Side-chain substitutions in a minibinder directed at a nuclear transport factor 2 family protein

The target was a nuclear transport factor 2 family protein from Actinomycetes: MDETTAVEDARDGATTPSQVVTGFVAAFGTREAARLAPYLHEDIEFQAYGDAPVHGRDAVLAIWAGVFASMAAVEFRTLNRATNGDLVIEEQVHGLGLPGRPVAPIRNMAVYRVQHGRIIEWRDYTNPEYARTLM

The starting design was a minibinder of 92 residues: SEEEKREFLRVFAKTVLKNAKFIVEILIEKGDLELIKEYLEQMAERQKDPEGLEILKRLVRKLIKYGIPKEEIRKMIENLGEFKEELLEVVD

The predicted pose of the binder on its target:
Amino acid sequence: MDETTAVEDARDGATTPSQVVTGFVAAFGTREAARLAPYLHEDIEFQAYGDAPVHGRDAVLAIWAGVFASMAAVEFRTLNRATNGDLVIEEQVHGLGLPGRPVAPIRNMAVYRVQHGRIIEWRDYTNPEYARTLM
Amino acid sequence: SEEEKREFLRVFAKTVLKNAKFIVEILIEKGDLELIKEYLEQMAERQKDPEGLEILKRLVRKLIKYGIPKEEIRKMIENLGEFKEELLEVVD
């Protein structure tokens, strides 16, 4: 049960899309890419604003491992949420830290689609010009 | 698999480099040269392998491209231990 205990919220068939996303957003605080894995469908498509889509759980984990390694802080929190069936749409703060500077509270909109307790689509939207001013 | 592991590391390194360039660019624009030095030292400490050295070489080339004086860049890399000599070759 060690691995299933660590991923219980993401792999429990009774877990709602909203609960999956709550656990996923909270997991960023660990700064460990392995802790994101239970929330992600093997065939996930992830698209950050301004980038081409990325396919596959391992690729998404590699990206976020890179983000954790290169940023002094990564602090995500939910401001508002709307749900429609398997879709969860969130207004979030993506707190990103640079060396020796306060954590920048960057506003972000995210869309998640959840299937079988795992995120299979994830799209992020932000204003990169404004984000730059906060950093 | 070995192929999957190599692909993971490739995507990881690409992401680190992309973010490091973005961070350095912002710090240049803000004139925070001492913070650039601190960031390069943290990067060197976190990744002491050939990929980490390659990332640092790319960042030094970016500093040169943005017109940071070579004497300032030498100060930024002065405490990077075993990487210092190879990075000085990029500066000089």

All structures and changes in binding described here were predicted, and none was measured. The site comprised a target helix running through A62, G66, A69 and S70, the adjoining M71 and A72, a loop from L98 to R101, and R132 and M135 near the C-terminus. The binder met it mainly with its first two helices. Residues cited with numbers below 50 are the binder's, and the rest are the target's. Each design was built on, and compared with, the best so far, termed the template.

Binding was evaluated for F8W/L27E, which was predicted to hurt it severely. In the first helix, F8 had packed against target L61 and A62, while L27 had grazed R101. The variant could not be placed reliably on the target, so neither the larger ring nor the new charge could be singled out.

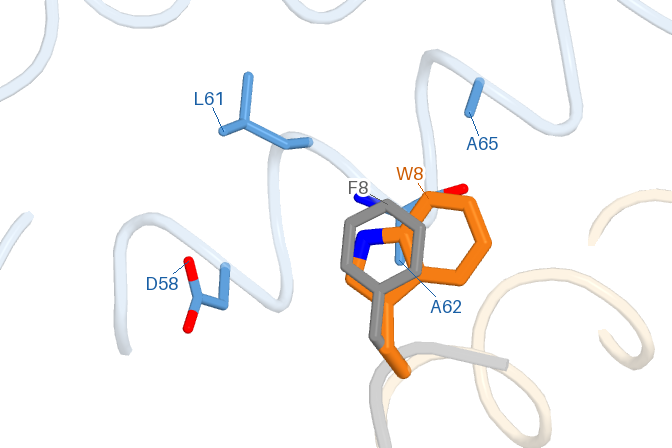
F8W beside target D58, L61, A62 and A65, with the old side chain gray, the new one orange and the target's residues blue. In every panel, a dashed line is a polar contact in that particular model; the text counts only contacts that most of the models share.

In silico, F22Y/R46Y lowered affinity sharply. F22 had rested on target R132 and M135, and R46, in the second helix, had hydrogen-bonded to the backbone of A69. Tyrosine cannot reproduce arginine's long, flexible reach, but the pose was again too uncertain to establish a cause.

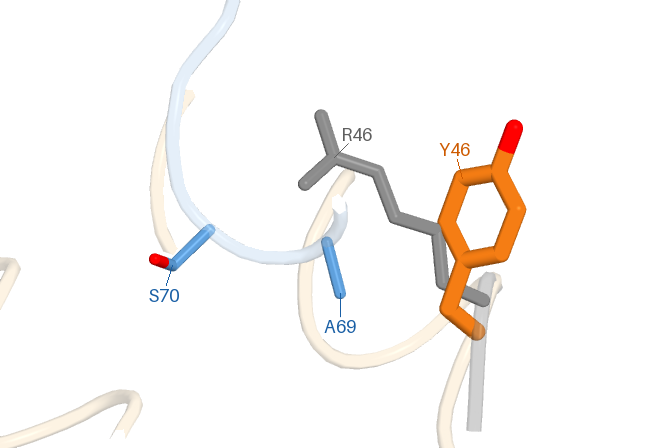
R46Y near target A69 and S70, with the variant laid onto the earlier design's pose.

For the binder in complex with the target, L27F/Q42M was a predicted affinity-enhancing change. Both original residues had been peripheral, whereas F27 packed against target L98, and M42, in the second helix, against M71, A72 and P99. R46 gained a hydrogen bond to the M71 backbone, although F22 left M135. Better coverage of nonpolar surface probably explained the gain, and this design became the template.

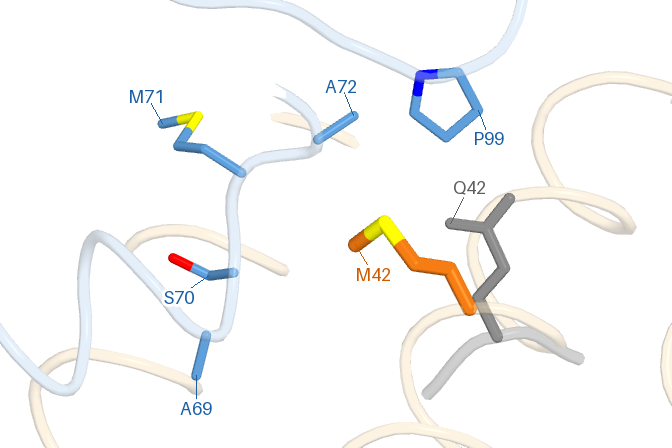
Q42M among target A69, S70, M71, A72 and P99.

The I26Y/L35Y design was predicted to hurt binding greatly. Y35 extended the contact of L35 with target R101 to L98 and P99, hydrogen-bonding to the P99 backbone. However, Y26 only brushed R132 and M135, where I26 had packed, and binder E25 lost its salt bridge to R132. Gains at the loop apparently did not offset these losses.

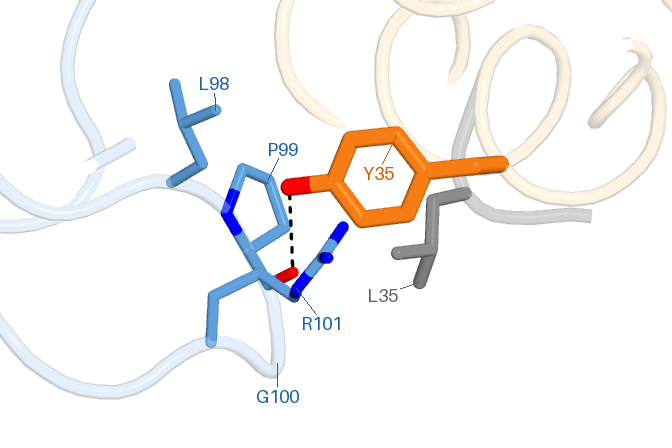
L35Y beside target L98, P99, G100 and R101.

In silico, F22M/D32E raised affinity. The flexible M22 lay against target M135, whereas F22 had lain against R132. In the binder loop, D32 had retained little contact with R101 in this template, and the longer E32 formed a salt bridge with it. Either could have contributed, and both were carried forward.

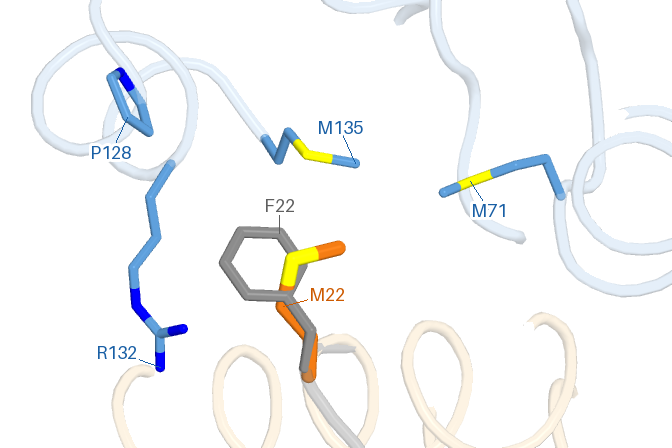
F22M near target M71, P128, R132 and M135.

The I23V/L35N/M43L/Q47I variant was also computed to enhance affinity. V23 kept target L98 but gave up M71, N35 loosened its hold on G100 and R101, L43 eased away from S70, and I47 just reached A69. Meanwhile, binder I26, F27 and Y39 gained packing on L98, P99 and S70, respectively. The substitutions may have let their neighbors settle closer, and all four entered the template.

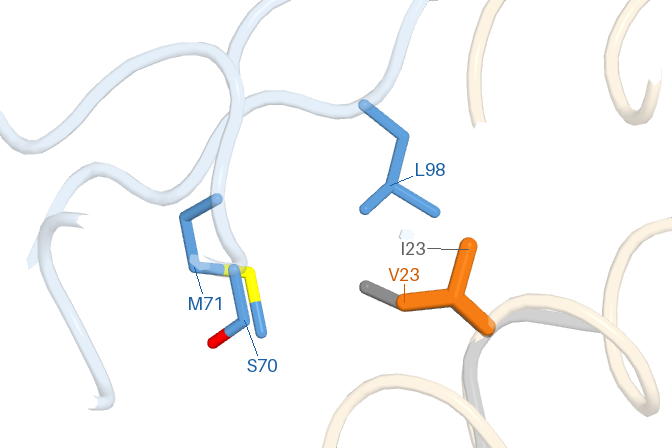
I23V beside target S70, M71 and L98.

Binding was evaluated for T15K/E32Y, which neither helped nor hurt in the prediction. K15 kept the threonine's packing on target I63 and G66 and added V67. Y32 exchanged the R101 salt bridge for a hydrogen bond and packing, while I26 and F27 lost their recent gains. These changes may have canceled, and the template was retained.

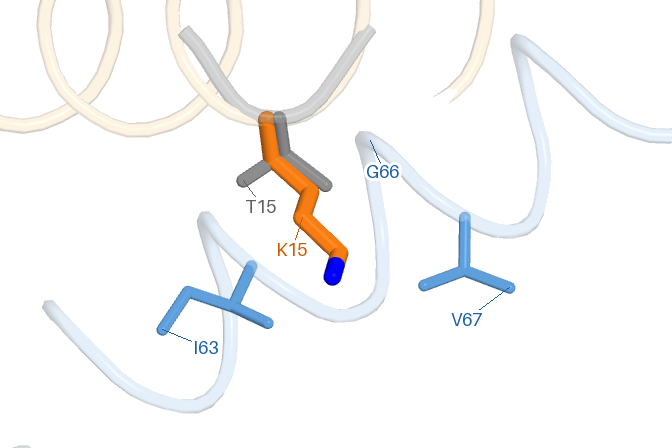
T15K against target I63, G66 and V67.

In silico, F12I/R46M lowered affinity. F12 had covered target A65, G66 and A69, a flat patch whose small residues suit an aromatic ring, but I12 reached only A62 and A65. M46 still packed on A69 but could not donate the arginine's hydrogen bonds to the backbone of F68, A69 and M71. Either loss was a plausible cause.

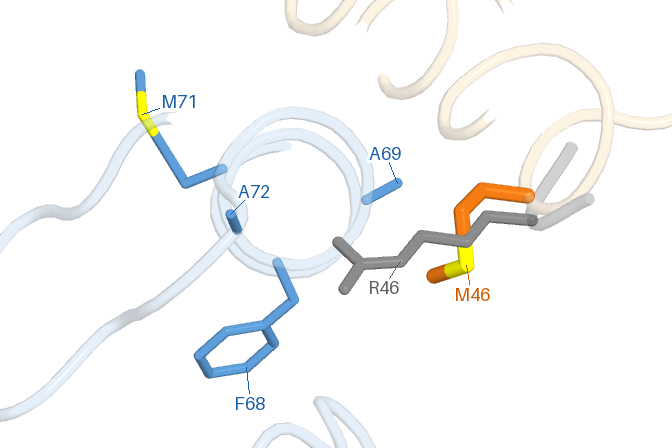
R46M beside target F68, A69, M71 and A72.

For the modeled complex, E32Q/L43I was an affinity-neutral change. The uncharged Q32 lost the salt bridge to target R101, and I43, like leucine, only skirted A69 and S70. Binder N35 gained a hydrogen bond to the P99 backbone, and I47 packed on A69. The salt bridge thus seemed dispensable, or readily compensated.

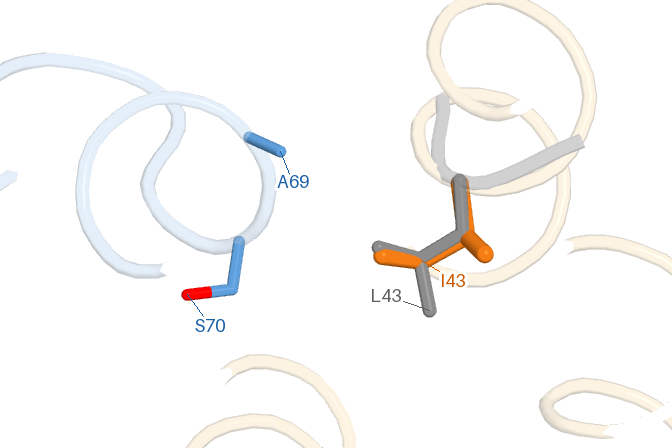
L43I near target A69 and S70.

T15S/E38K was predicted to leave binding about the same. S15 gave up packing on target G66 but stayed on I63 and hydrogen-bonded to its backbone. K38, in the second helix, largely withdrew from P99, where E38 had packed. Both positions appeared tolerant, even of a charge reversal at 38.

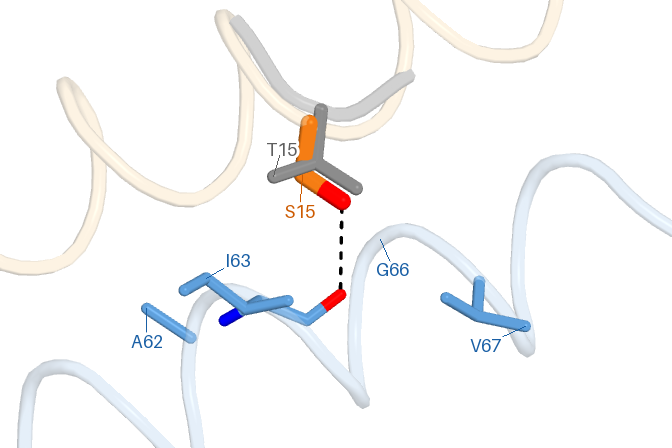
T15S near target A62, I63, G66 and V67.

In silico, F8L/F12M/E38M/M42A reduced affinity. L8 shifted from target L61 toward D58 and A59, and M38 kept the contact with P99. M12 lost G66 and A69, as I12 had, and A42 was too short to replace the methionine's packing on S70, M71 and A72. R46 also lost its bond to F68. The losses at 12 and 42 were likely contributors, although neither was isolated.

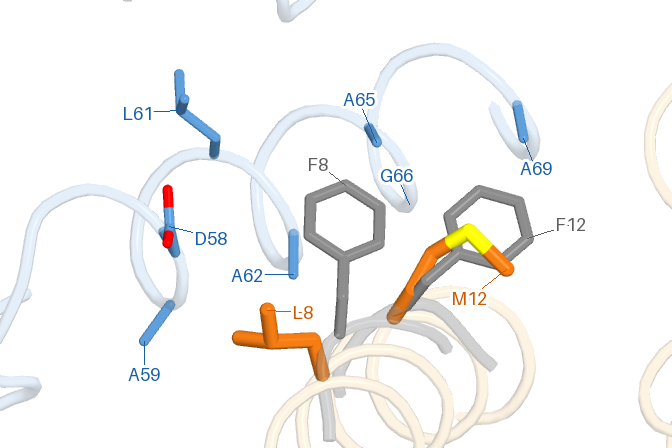
F12M and F8L along target D58, A59, L61, A62, A65, G66 and A69.

The N35E/L43Y variant was a predicted affinity-reducing change. N35 had lightly touched the target loop, and L43 the end of the target helix, and neither replacement made lasting contact. Binder I26, F27 and K30 lost packing on L98, P99 and R101, respectively, suggesting an indirect loosening along the loop.

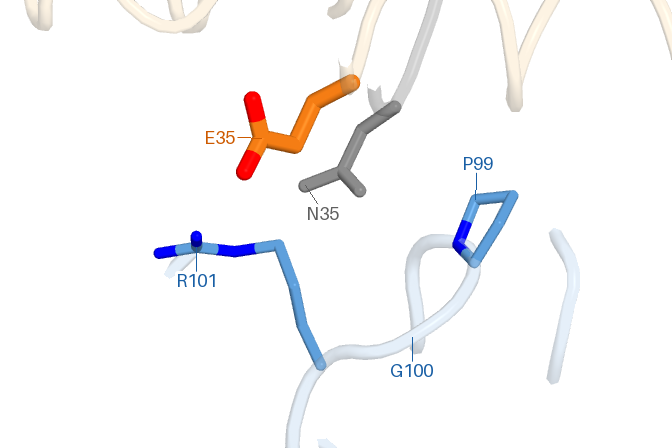
N35E near target P99, G100 and R101.

Binding was evaluated for E32Q/L43D, which was predicted to hurt it severely. Q32 again lacked the R101 salt bridge, and D43 only grazed target A69. Since E32Q had been tolerated alongside L43I, the aspartate was implicated. Binder Y39 lost its hydrogen bond to the S70 backbone, N19 its packing on M71, and F27 its packing on P99. A charge at 43 may have disturbed the packing of the binder's helices.

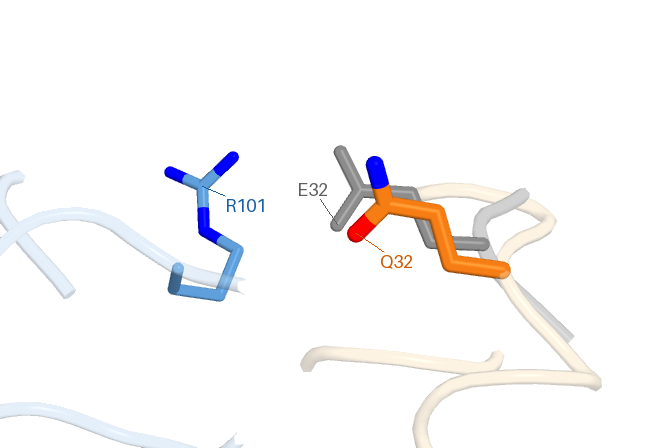
E32Q beside target R101.

In silico, F8T/F12Y did not appreciably alter affinity. T8 surrendered the phenylalanine's packing on target L61 and A62, while Y12 preserved the coverage of A65, G66 and A69. The ring at 12 therefore seemed more important than the ring at 8.

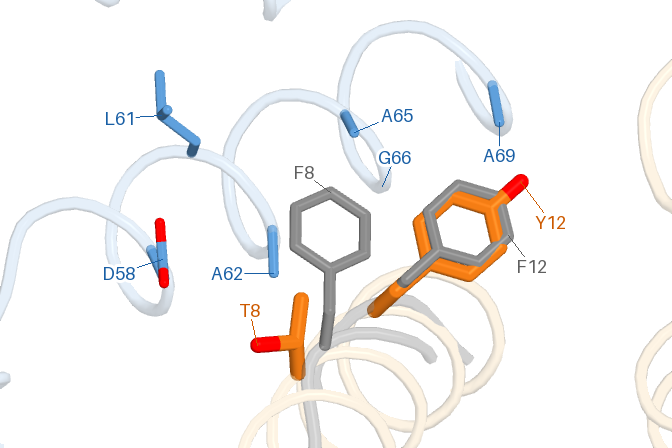
F12Y and F8T along target D58, L61, A62, A65, G66 and A69.

For the binder on its target, V16F/R46D caused a large predicted loss of affinity. V16 had sat against target G66, whereas the bulkier F16 lay on A69 and S70. D46 lost all steady contact, and binder Y39 and M42 ceased packing on S70. A short carboxylate is ill suited to the backbone carbonyls that arginine can engage, although crowding by F16 may have contributed.

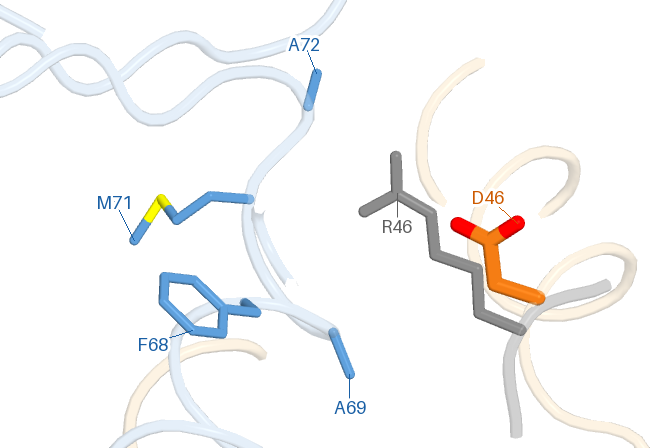
R46D near target F68, A69, M71 and A72.

I26E/Y39L was predicted to hurt binding greatly. E26 abandoned the isoleucine's packing on target L98, R132 and M135. L39 kept P99 but lost the tyrosine's packing and backbone hydrogen bond at S70. Binder M22 left M135 and E25 lost its salt bridge to R132, which new hydrogen bonds from N35 and E38 to the target loop evidently did not offset.

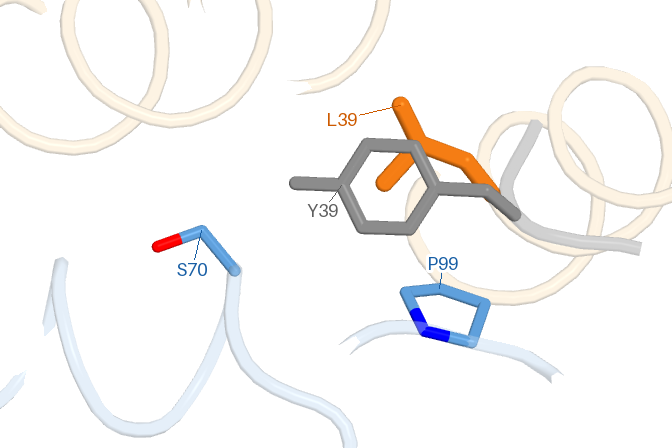
Y39L beside target S70 and P99.

The best design overall carried F22M/I23V/L27F/D32E/L35N/Q42M/M43L/Q47I. It was predicted to bind far better than the starting design, with a confidently modeled interface.

Its sequence was: SEEEKREFLRVFAKTVLKNAKMVVEIFIEKGELENIKEYLEMLAERIKDPEGLEILKRLVRKLIKYGIPKEEIRKMIENLGEFKEELLEVVD

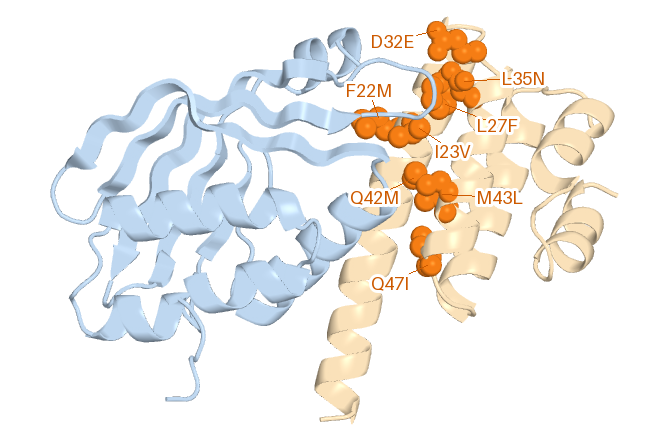
The whole final complex, with the target pale blue, the binder pale orange and the side chains that differ from the start as orange spheres.

Although the substitutions were always tested in groups, the predictions favored a consistent set of binder features. These were an aromatic ring at 12 over target A65, G66 and A69, nonpolar side chains at 22, 23, 26 and 27 against L98, P99 and M135, and methionine at 42 against M71 and A72. Y39 and R46 supplied hydrogen bonds to the target backbone from F68 to M71, and E25 and E29 paired with R132. Positions 8, 15, 32 and 38 tolerated some variation. The predictions argued most directly against aspartate at 43, where leucine or isoleucine served. They also disfavored designs that replaced I26, Y39 or R46, removed the ring at 12, shortened M42, or put a bulky ring at 16.